Reshaping a nanobody against a bacterial DUF302 protein

A leucine on one helix of the target, a bacterial DUF302 domain-containing protein, touches three side chains of the starting nanobody. Every structure and binding outcome here comes from computation rather than experiment.

Target sequence: MISQEQAIGFSVELDEEFESVKEKVIEALKVEGFGVLTEIDVKATLKKKLDVDFHPYQILGACNPPLAYEALKIAPHVGLLLPCNVIVNQITDDRVNVSFIDPVLMMEVASEPALKGVAEDAKARLLRVMASLEGEVD

Starting nanobody: EVQLVESGGGLVQPGGSLRLSCAASDYIDGIEENGWYRQAPGKGREFVAAIISSGTLYYADSVKGRFTISRDNSKNTVYLQMNSLRAEDTAVYYCAAHIRRGTIKLYWGQGTQVTVSS

This is the structural model for those sequences.
Amino acid sequence: MISQEQAIGFSVELDEEFESVKEKVIEALKVEGFGVLTEIDVKATLKKKLDVDFHPYQILGACNPPLAYEALKIAPHVGLLLPCNVIVNQITDDRVNVSFIDPVLMMEVASEPALKGVAEDAKARLLRVMASLEGEVD
Amino acid sequence: EVQLVESGGGLVQPGGSLRLSCAASDYIDGIEENGWYRQAPGKGREFVAAIISSGTLYYADSVKGRFTISRDNSKNTVYLQMNSLRAEDTAVYYCAAHIRRGTIKLYWGQGTQVTVSS
Repeated sequence: MISQEQAIGFSVELDEEFESVKEKVIEALKVEGFGVLTEIDVKATLKKKLDVDFHPYQILGACNPPLAYEALKIAPHVGLLLPCNVIVNQITDDRVNVSFIDPVLMMEVASEPALKGVAEDAKARLLRVMASLEGEVD
Repeated sequence: EVQLVESGGGLVQPGGSLRLSCAASDYIDGIEENGWYRQAPGKGREFVAAIISSGTLYYADSVKGRFTISRDNSKNTVYLQMNSLRAEDTAVYYCAAHIRRGTIKLYWGQGTQVTVSS
């Protein structure tokens, strides 16, 4: 059993299969203007590189292009912290944790006060993504 | 133990107005965002409006210019003023709060029915 206490983000747990959750997350992100630009299959990568058996764990690099554009105009070096990562992490056979980076905390790391509006907008959108996942759980 | 209670729903004619209220049963520290969502029969729950702790407001495109969210921190209550109501606004309206308890957790009210019909 894997339990996460999120200091840098926020999360929700769903009683669904891993692939079904991943599909719902990608669609919910799309509704809020985030496209998934990168995917990292941690289980497959660790098996290939280290020959270890890891549970299903996927990192999705989600990008909202208008917000990313505004952030990069304000602070070009913010790209070190982009895109917004979303984690889909299998906790048990039937339970999956979905975790989101907190964009306001990302802005604080960059030490750029001018990013506040962009970071708050991104966070509000990701909170709505999280809400949509909970509202559809049966 | 967080409880959110909506009120103010009802039947109204197209073009009419309603004001929804969402009160927390107890004092709540750590509110990051208050919001309103709605769910029409056979559809998923959709975002309507939100107010974050800094005071910034967000609205779904379908309600911009017609709905206004506000918050009275002294009463721990969030309001949704709904003007120029249309038949497509018919739904159960849910209050939501994202509250920091270590991580941010989402709490829902039980919902209040809004019906717009002639």

Numbering runs sequentially along each chain, without an antibody scheme. That leucine is target L127, met by binder E33, H98 and I104. The binder's CDR2 lies by target E120, D121 and A124, while its CDR3 reaches a strand at target G9 and F10. Each variant is built from and compared with the incumbent, the best design so far.

1. Q: Would Y to N at position 58 help or hurt the interaction with the target? A: Hurt, in the prediction. In CDR2, Y58 rests against target D121 and A124. With asparagine, no reliable binding arrangement emerges, perhaps because a small polar group cannot cover the helix as a ring does.

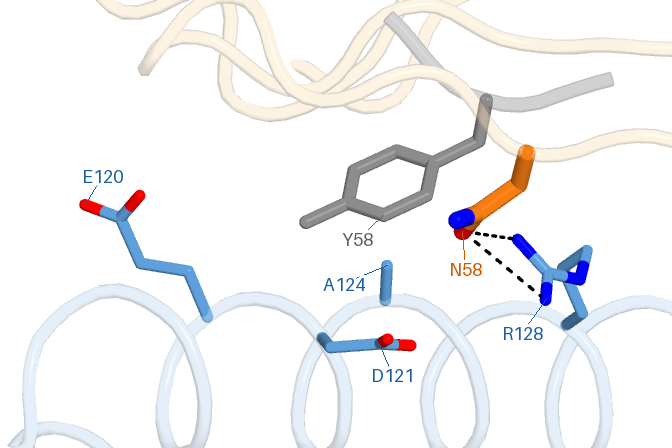
Y to N at position 58 near target E120, D121, A124 and R128, with the old side chain gray, the new one orange and target residues blue. Each close-up shows one of several predicted models, with close polar atoms joined by dashes; only those that persist from model to model count as bonds in the text.

2. Q: Briefly, what is the expected effect of I to K at position 52? A: It is expected to diminish binding. I52, also in CDR2, leans on target E120. Lysine might seem a natural partner for that acid, but the variant has no dependable placement on the target. A nearby opposite charge does not guarantee a salt bridge.

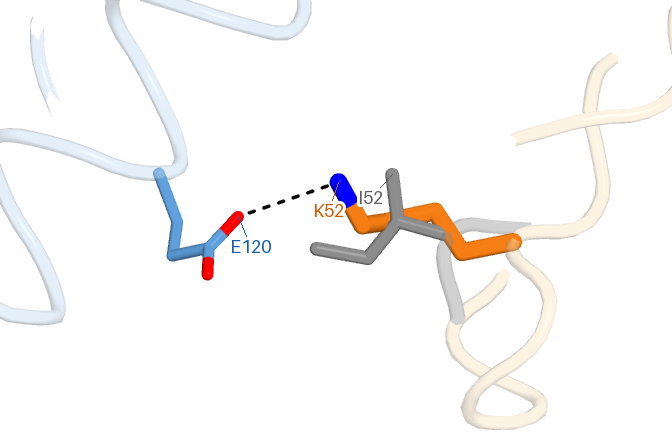
I to K at position 52, beside target E120.

3. Q: Is I to V at position 52 enhancing, neutral or detrimental for affinity? A: Neutral, as modelled. The shorter valine gives up the packing on target E120 and only grazes A124, suggesting that isoleucine's contact contributes little. The starting design remains the incumbent.

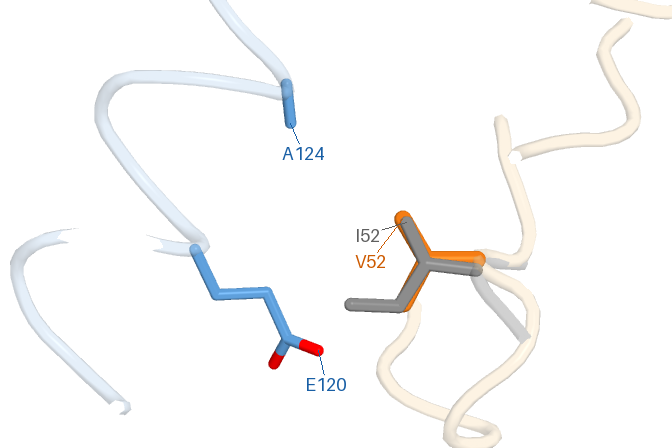
I to V at position 52, with target E120 and A124.

4. Q: Would Y to F at position 58 help or hurt? A: It is predicted to help, and becomes the incumbent. Without its hydroxyl, the ring still covers target D121 and A124 and now reaches E120. Binder T56 gains a hydrogen bond to E120, though framework Y37 and W108 leave target A131. The ring appears to be the useful part of tyrosine here.

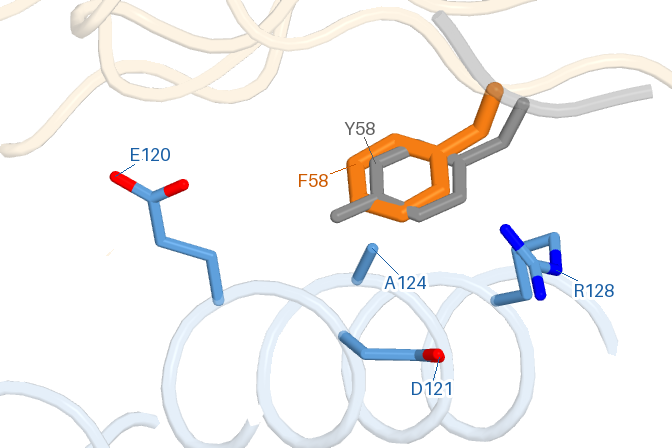
Y to F at position 58, with target E120, D121, A124 and R128.

5. Q: What should we expect from I to Y at position 104? A: Much weaker predicted binding. In CDR3, I104 nestles against target F10 and L127, linking strand and helix. Tyrosine leaves the complex without a convincing arrangement, possibly because its long, rigid side chain fits poorly there.

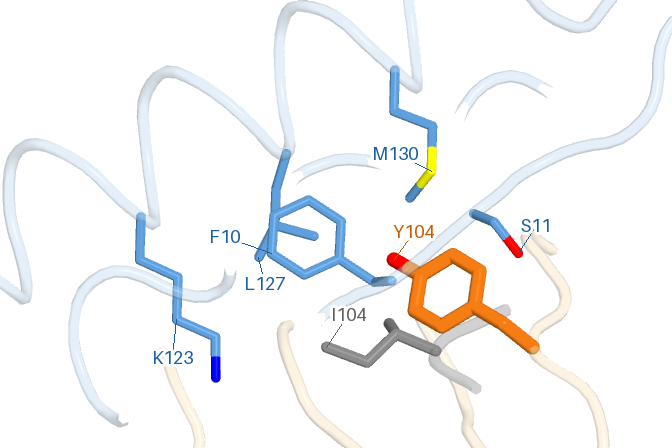
I to Y at position 104, near target F10, L127 and M130.

6. Q: How would you classify F to D at position 58? A: Strongly detrimental to computed affinity. The ring's packing on target E120, D121 and A124 gives way to an uncertain placement. Aspartate both removes the ring and brings negative charge toward two acids, which may explain why it fares so poorly.

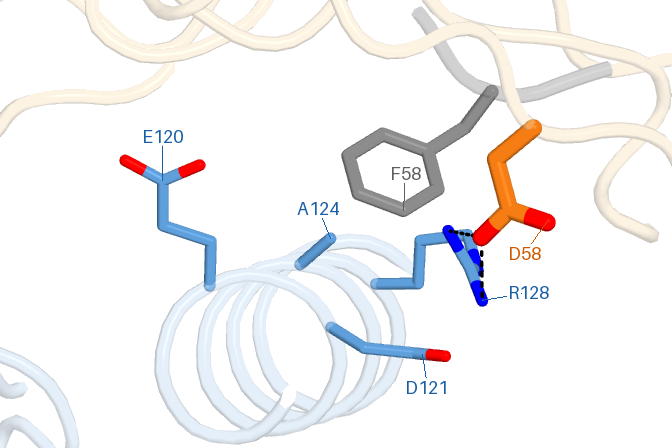
F to D at position 58, with target E120, D121 and A124.

7. Q: Would H to F at position 98, I to L at position 104 and L to E at position 106 together help or hurt? A: The model says hurt. Among these CDR3 substitutions, F98 keeps histidine's contact with target L127 and adds M130, while L104 holds F10 but loses L127. E106 trades target A131 for M130 and sits close to E134, a like charge. Repulsion and lost packing are plausible costs, but no substitution can be singled out.

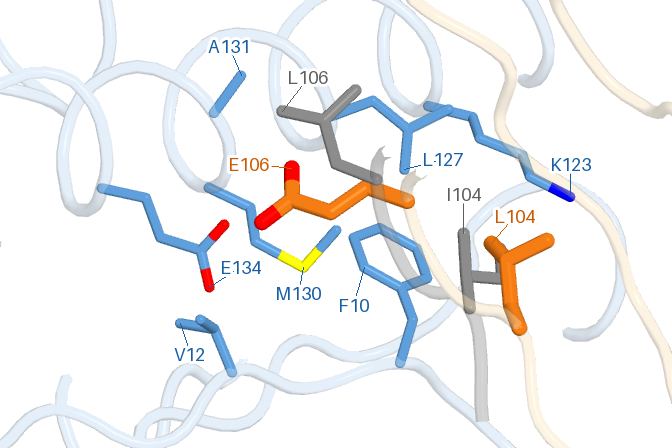
I to L at position 104 and L to E at position 106, with target F10, L127, A131 and E134.

8. Q: What is the expected effect of combining E to M at position 33, I to Y at position 104 and L to H at position 106? A: Binding is expected to weaken. The nanobody shifts, and M33 in CDR1 adds target A124 to its L127 contact. Y104 touches L127 and M130 but leaves F10, while H106 hydrogen-bonds to E134 but leaves A131. Tyrosine can evidently be accommodated in this company, though the new contacts seem not to repay those lost.

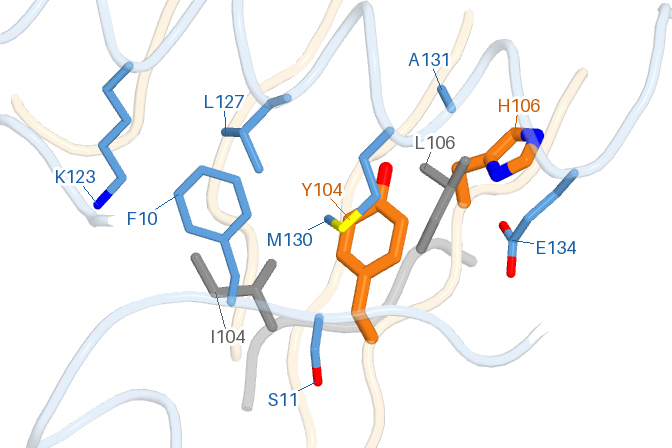
I to Y at position 104 and L to H at position 106, with target F10, L127, M130 and E134.

9. Q: How would you classify E to L at position 32, S to Q at position 54 and R to T at position 100 together? A: Highly detrimental, by prediction. In the incumbent, E32 forms a salt bridge with target K123, R100 forms another with D102, and S54 hydrogen-bonds to E120. The variant finds no trustworthy placement. Removing both charge pairs is a likely cause, but the three effects cannot be separated.

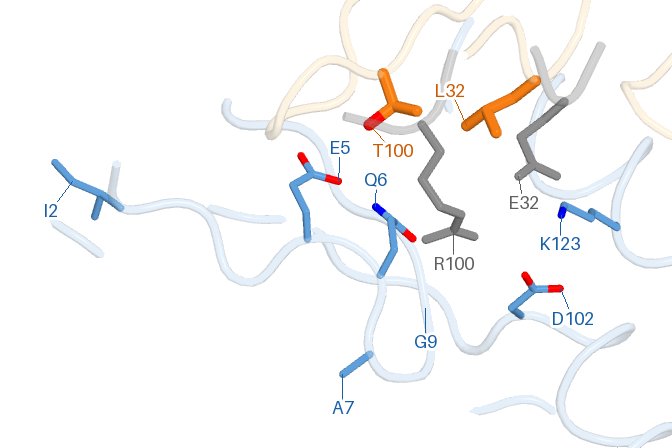
R to T at position 100 and E to L at position 32, with target G9, D102 and K123.

10. Q: Would H to V at position 98 help or hurt? A: Hurt, according to the model. Valine still touches target L127, but the nanobody shifts, and binder E33 and I104 both lose that leucine. Framework contacts with target A131 return without making up the difference. A larger side chain may be needed to seat the surrounding residues.

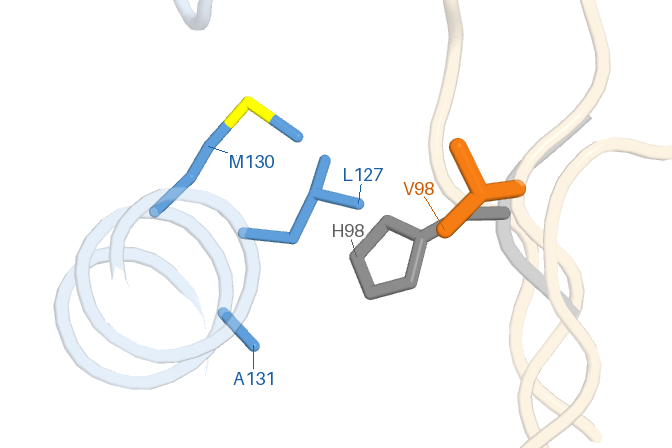
H to V at position 98, with target L127, M130 and A131.

11. Q: In short, what should S to R at position 54 do? A: It is expected to reduce binding. Serine's hydrogen bond to target E120 is replaced by a salt bridge to E108. The short bond to the helix may be worth more than a charge pair made by a long, flexible side chain.

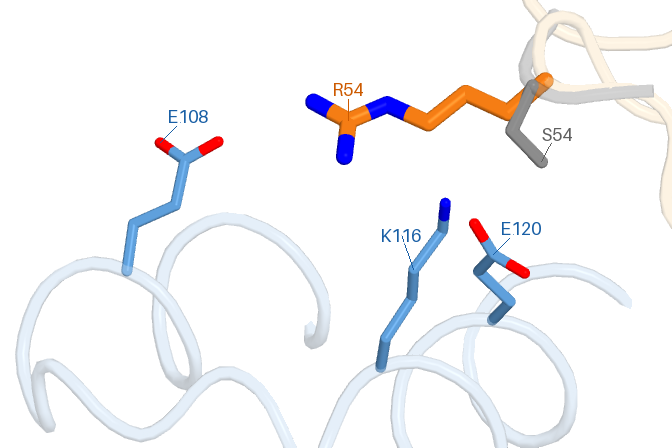
S to R at position 54, with target E108 and E120.

12. Q: Is H to W at position 98 enhancing, neutral or detrimental? A: Enhancing, as computed, so it joins F58 in the incumbent. Tryptophan keeps the packing on target L127, hydrogen-bonds to its backbone and extends to M130. Its broad ring and NH donor seem to suit a spot offering both nonpolar surface and a backbone carbonyl.

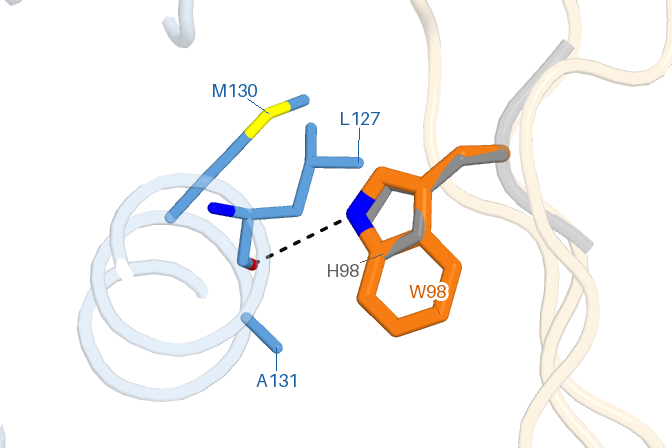
H to W at position 98, with target L127, M130 and A131.

13. Q: Would I to E at position 104 help or hurt? A: It is predicted to hurt badly. Isoleucine's contacts with target F10 and L127 give way to a complex that cannot be placed with confidence. Burying a charge against these oily side chains would probably be costly.

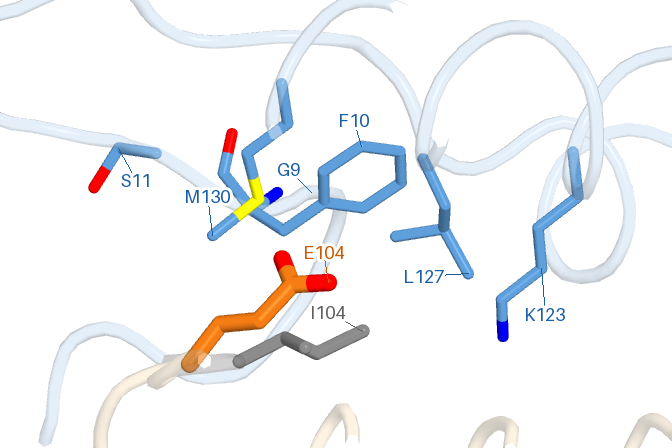
I to E at position 104, laid onto the earlier design's pose, with target F10, L127 and M130.

14. Q: What is the expected effect of T to N at position 103? A: Stronger predicted binding, and the substitution is kept. In the incumbent, this CDR3 threonine hydrogen-bonds to the backbone of target S11. Asparagine does so too and also bonds to the serine's side chain. That extra link plausibly outweighs binder E33 losing contact with target L127.

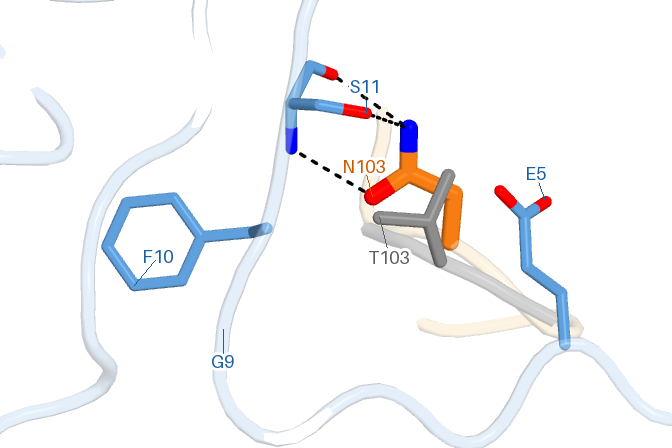
T to N at position 103, with target G9, F10 and S11.

15. Q: How would you classify G to Y at position 102? A: Detrimental, in the model. Glycine and tyrosine both merely brush target E5, so the contacts do not explain the result. The CDR3 loop may need glycine's flexibility.

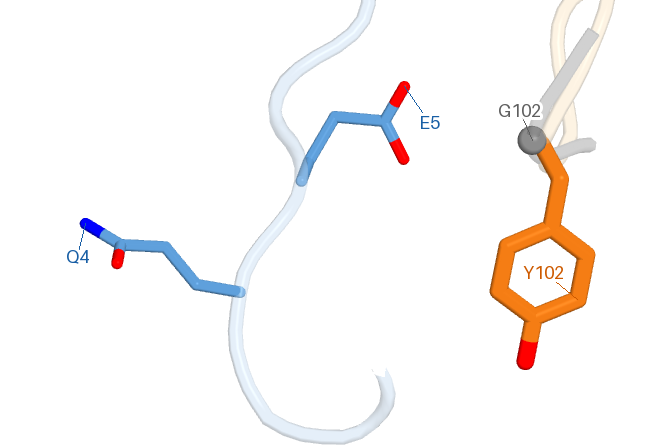
G to Y at position 102, with target Q4 and E5.

16. Q: Would I to T at position 28, I to T at position 52 and T to K at position 56 together help or hurt? A: They are predicted to help, and all are kept. Position 28 in CDR1 has no lasting target contact either way, and T52 only skims target E120, where isoleucine packs. K56 in CDR2 exchanges threonine's hydrogen bond to E120 for one to the backbone of target G117. Elsewhere, binder E33 gains contact with target A124 and L127. The credit belongs to the set, since none is tested alone.

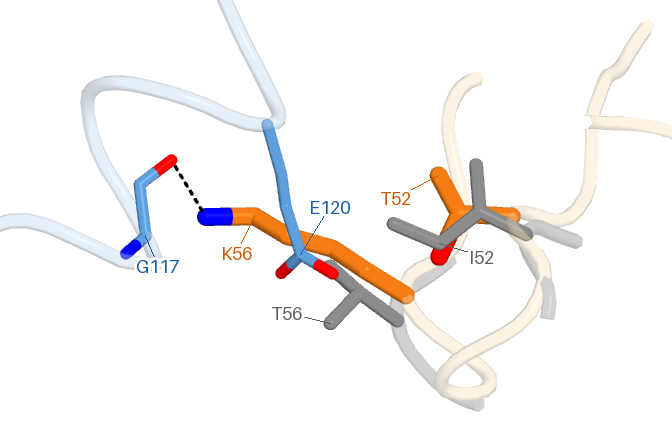
T to K at position 56 and I to T at position 52, with target G117 and E120.

This last variant is the best overall, carrying T28, T52, K56, F58, W98 and N103. Its interface is confidently modelled, and its predicted binding is far better than the starting design's.

Final nanobody: EVQLVESGGGLVQPGGSLRLSCAASDYTDGIEENGWYRQAPGKGREFVAAITSSGKLFYADSVKGRFTISRDNSKNTVYLQMNSLRAEDTAVYYCAAWIRRGNIKLYWGQGTQVTVSS

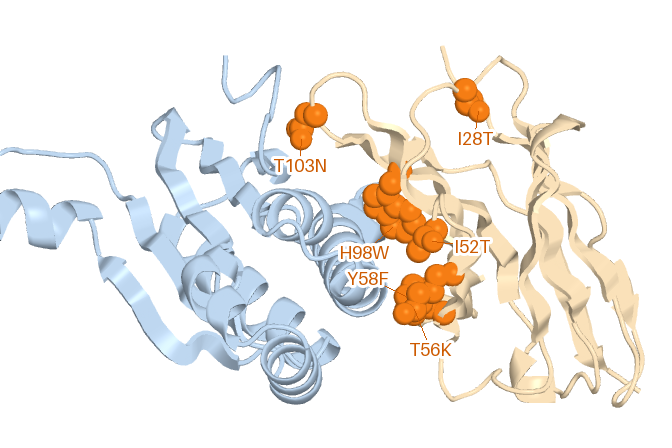
The final complex, with the target pale blue, the binder pale orange and side chains that differ from the start as orange spheres.

For this target, the predictions favor a nonpolar center: binder W98 over target L127 and M130, I104 against F10 and L127, and a phenyl ring at binder position 58 over D121 and A124. Around it they favor hydrogen bonds, from binder N103 to target S11 and from a small serine at position 54 to E120. The salt bridges from binder E32 to target K123 and R100 to D102 look worth keeping, as does L106 on target A131, although these are changed only in combinations.

The predictions disfavor small polar or acidic residues at binder position 58, valine at 98, glutamate or tyrosine at 104, and tyrosine in place of G102. They also caution against adding positive charge just because the target helix is acidic, since both K52 and R54 lower predicted binding.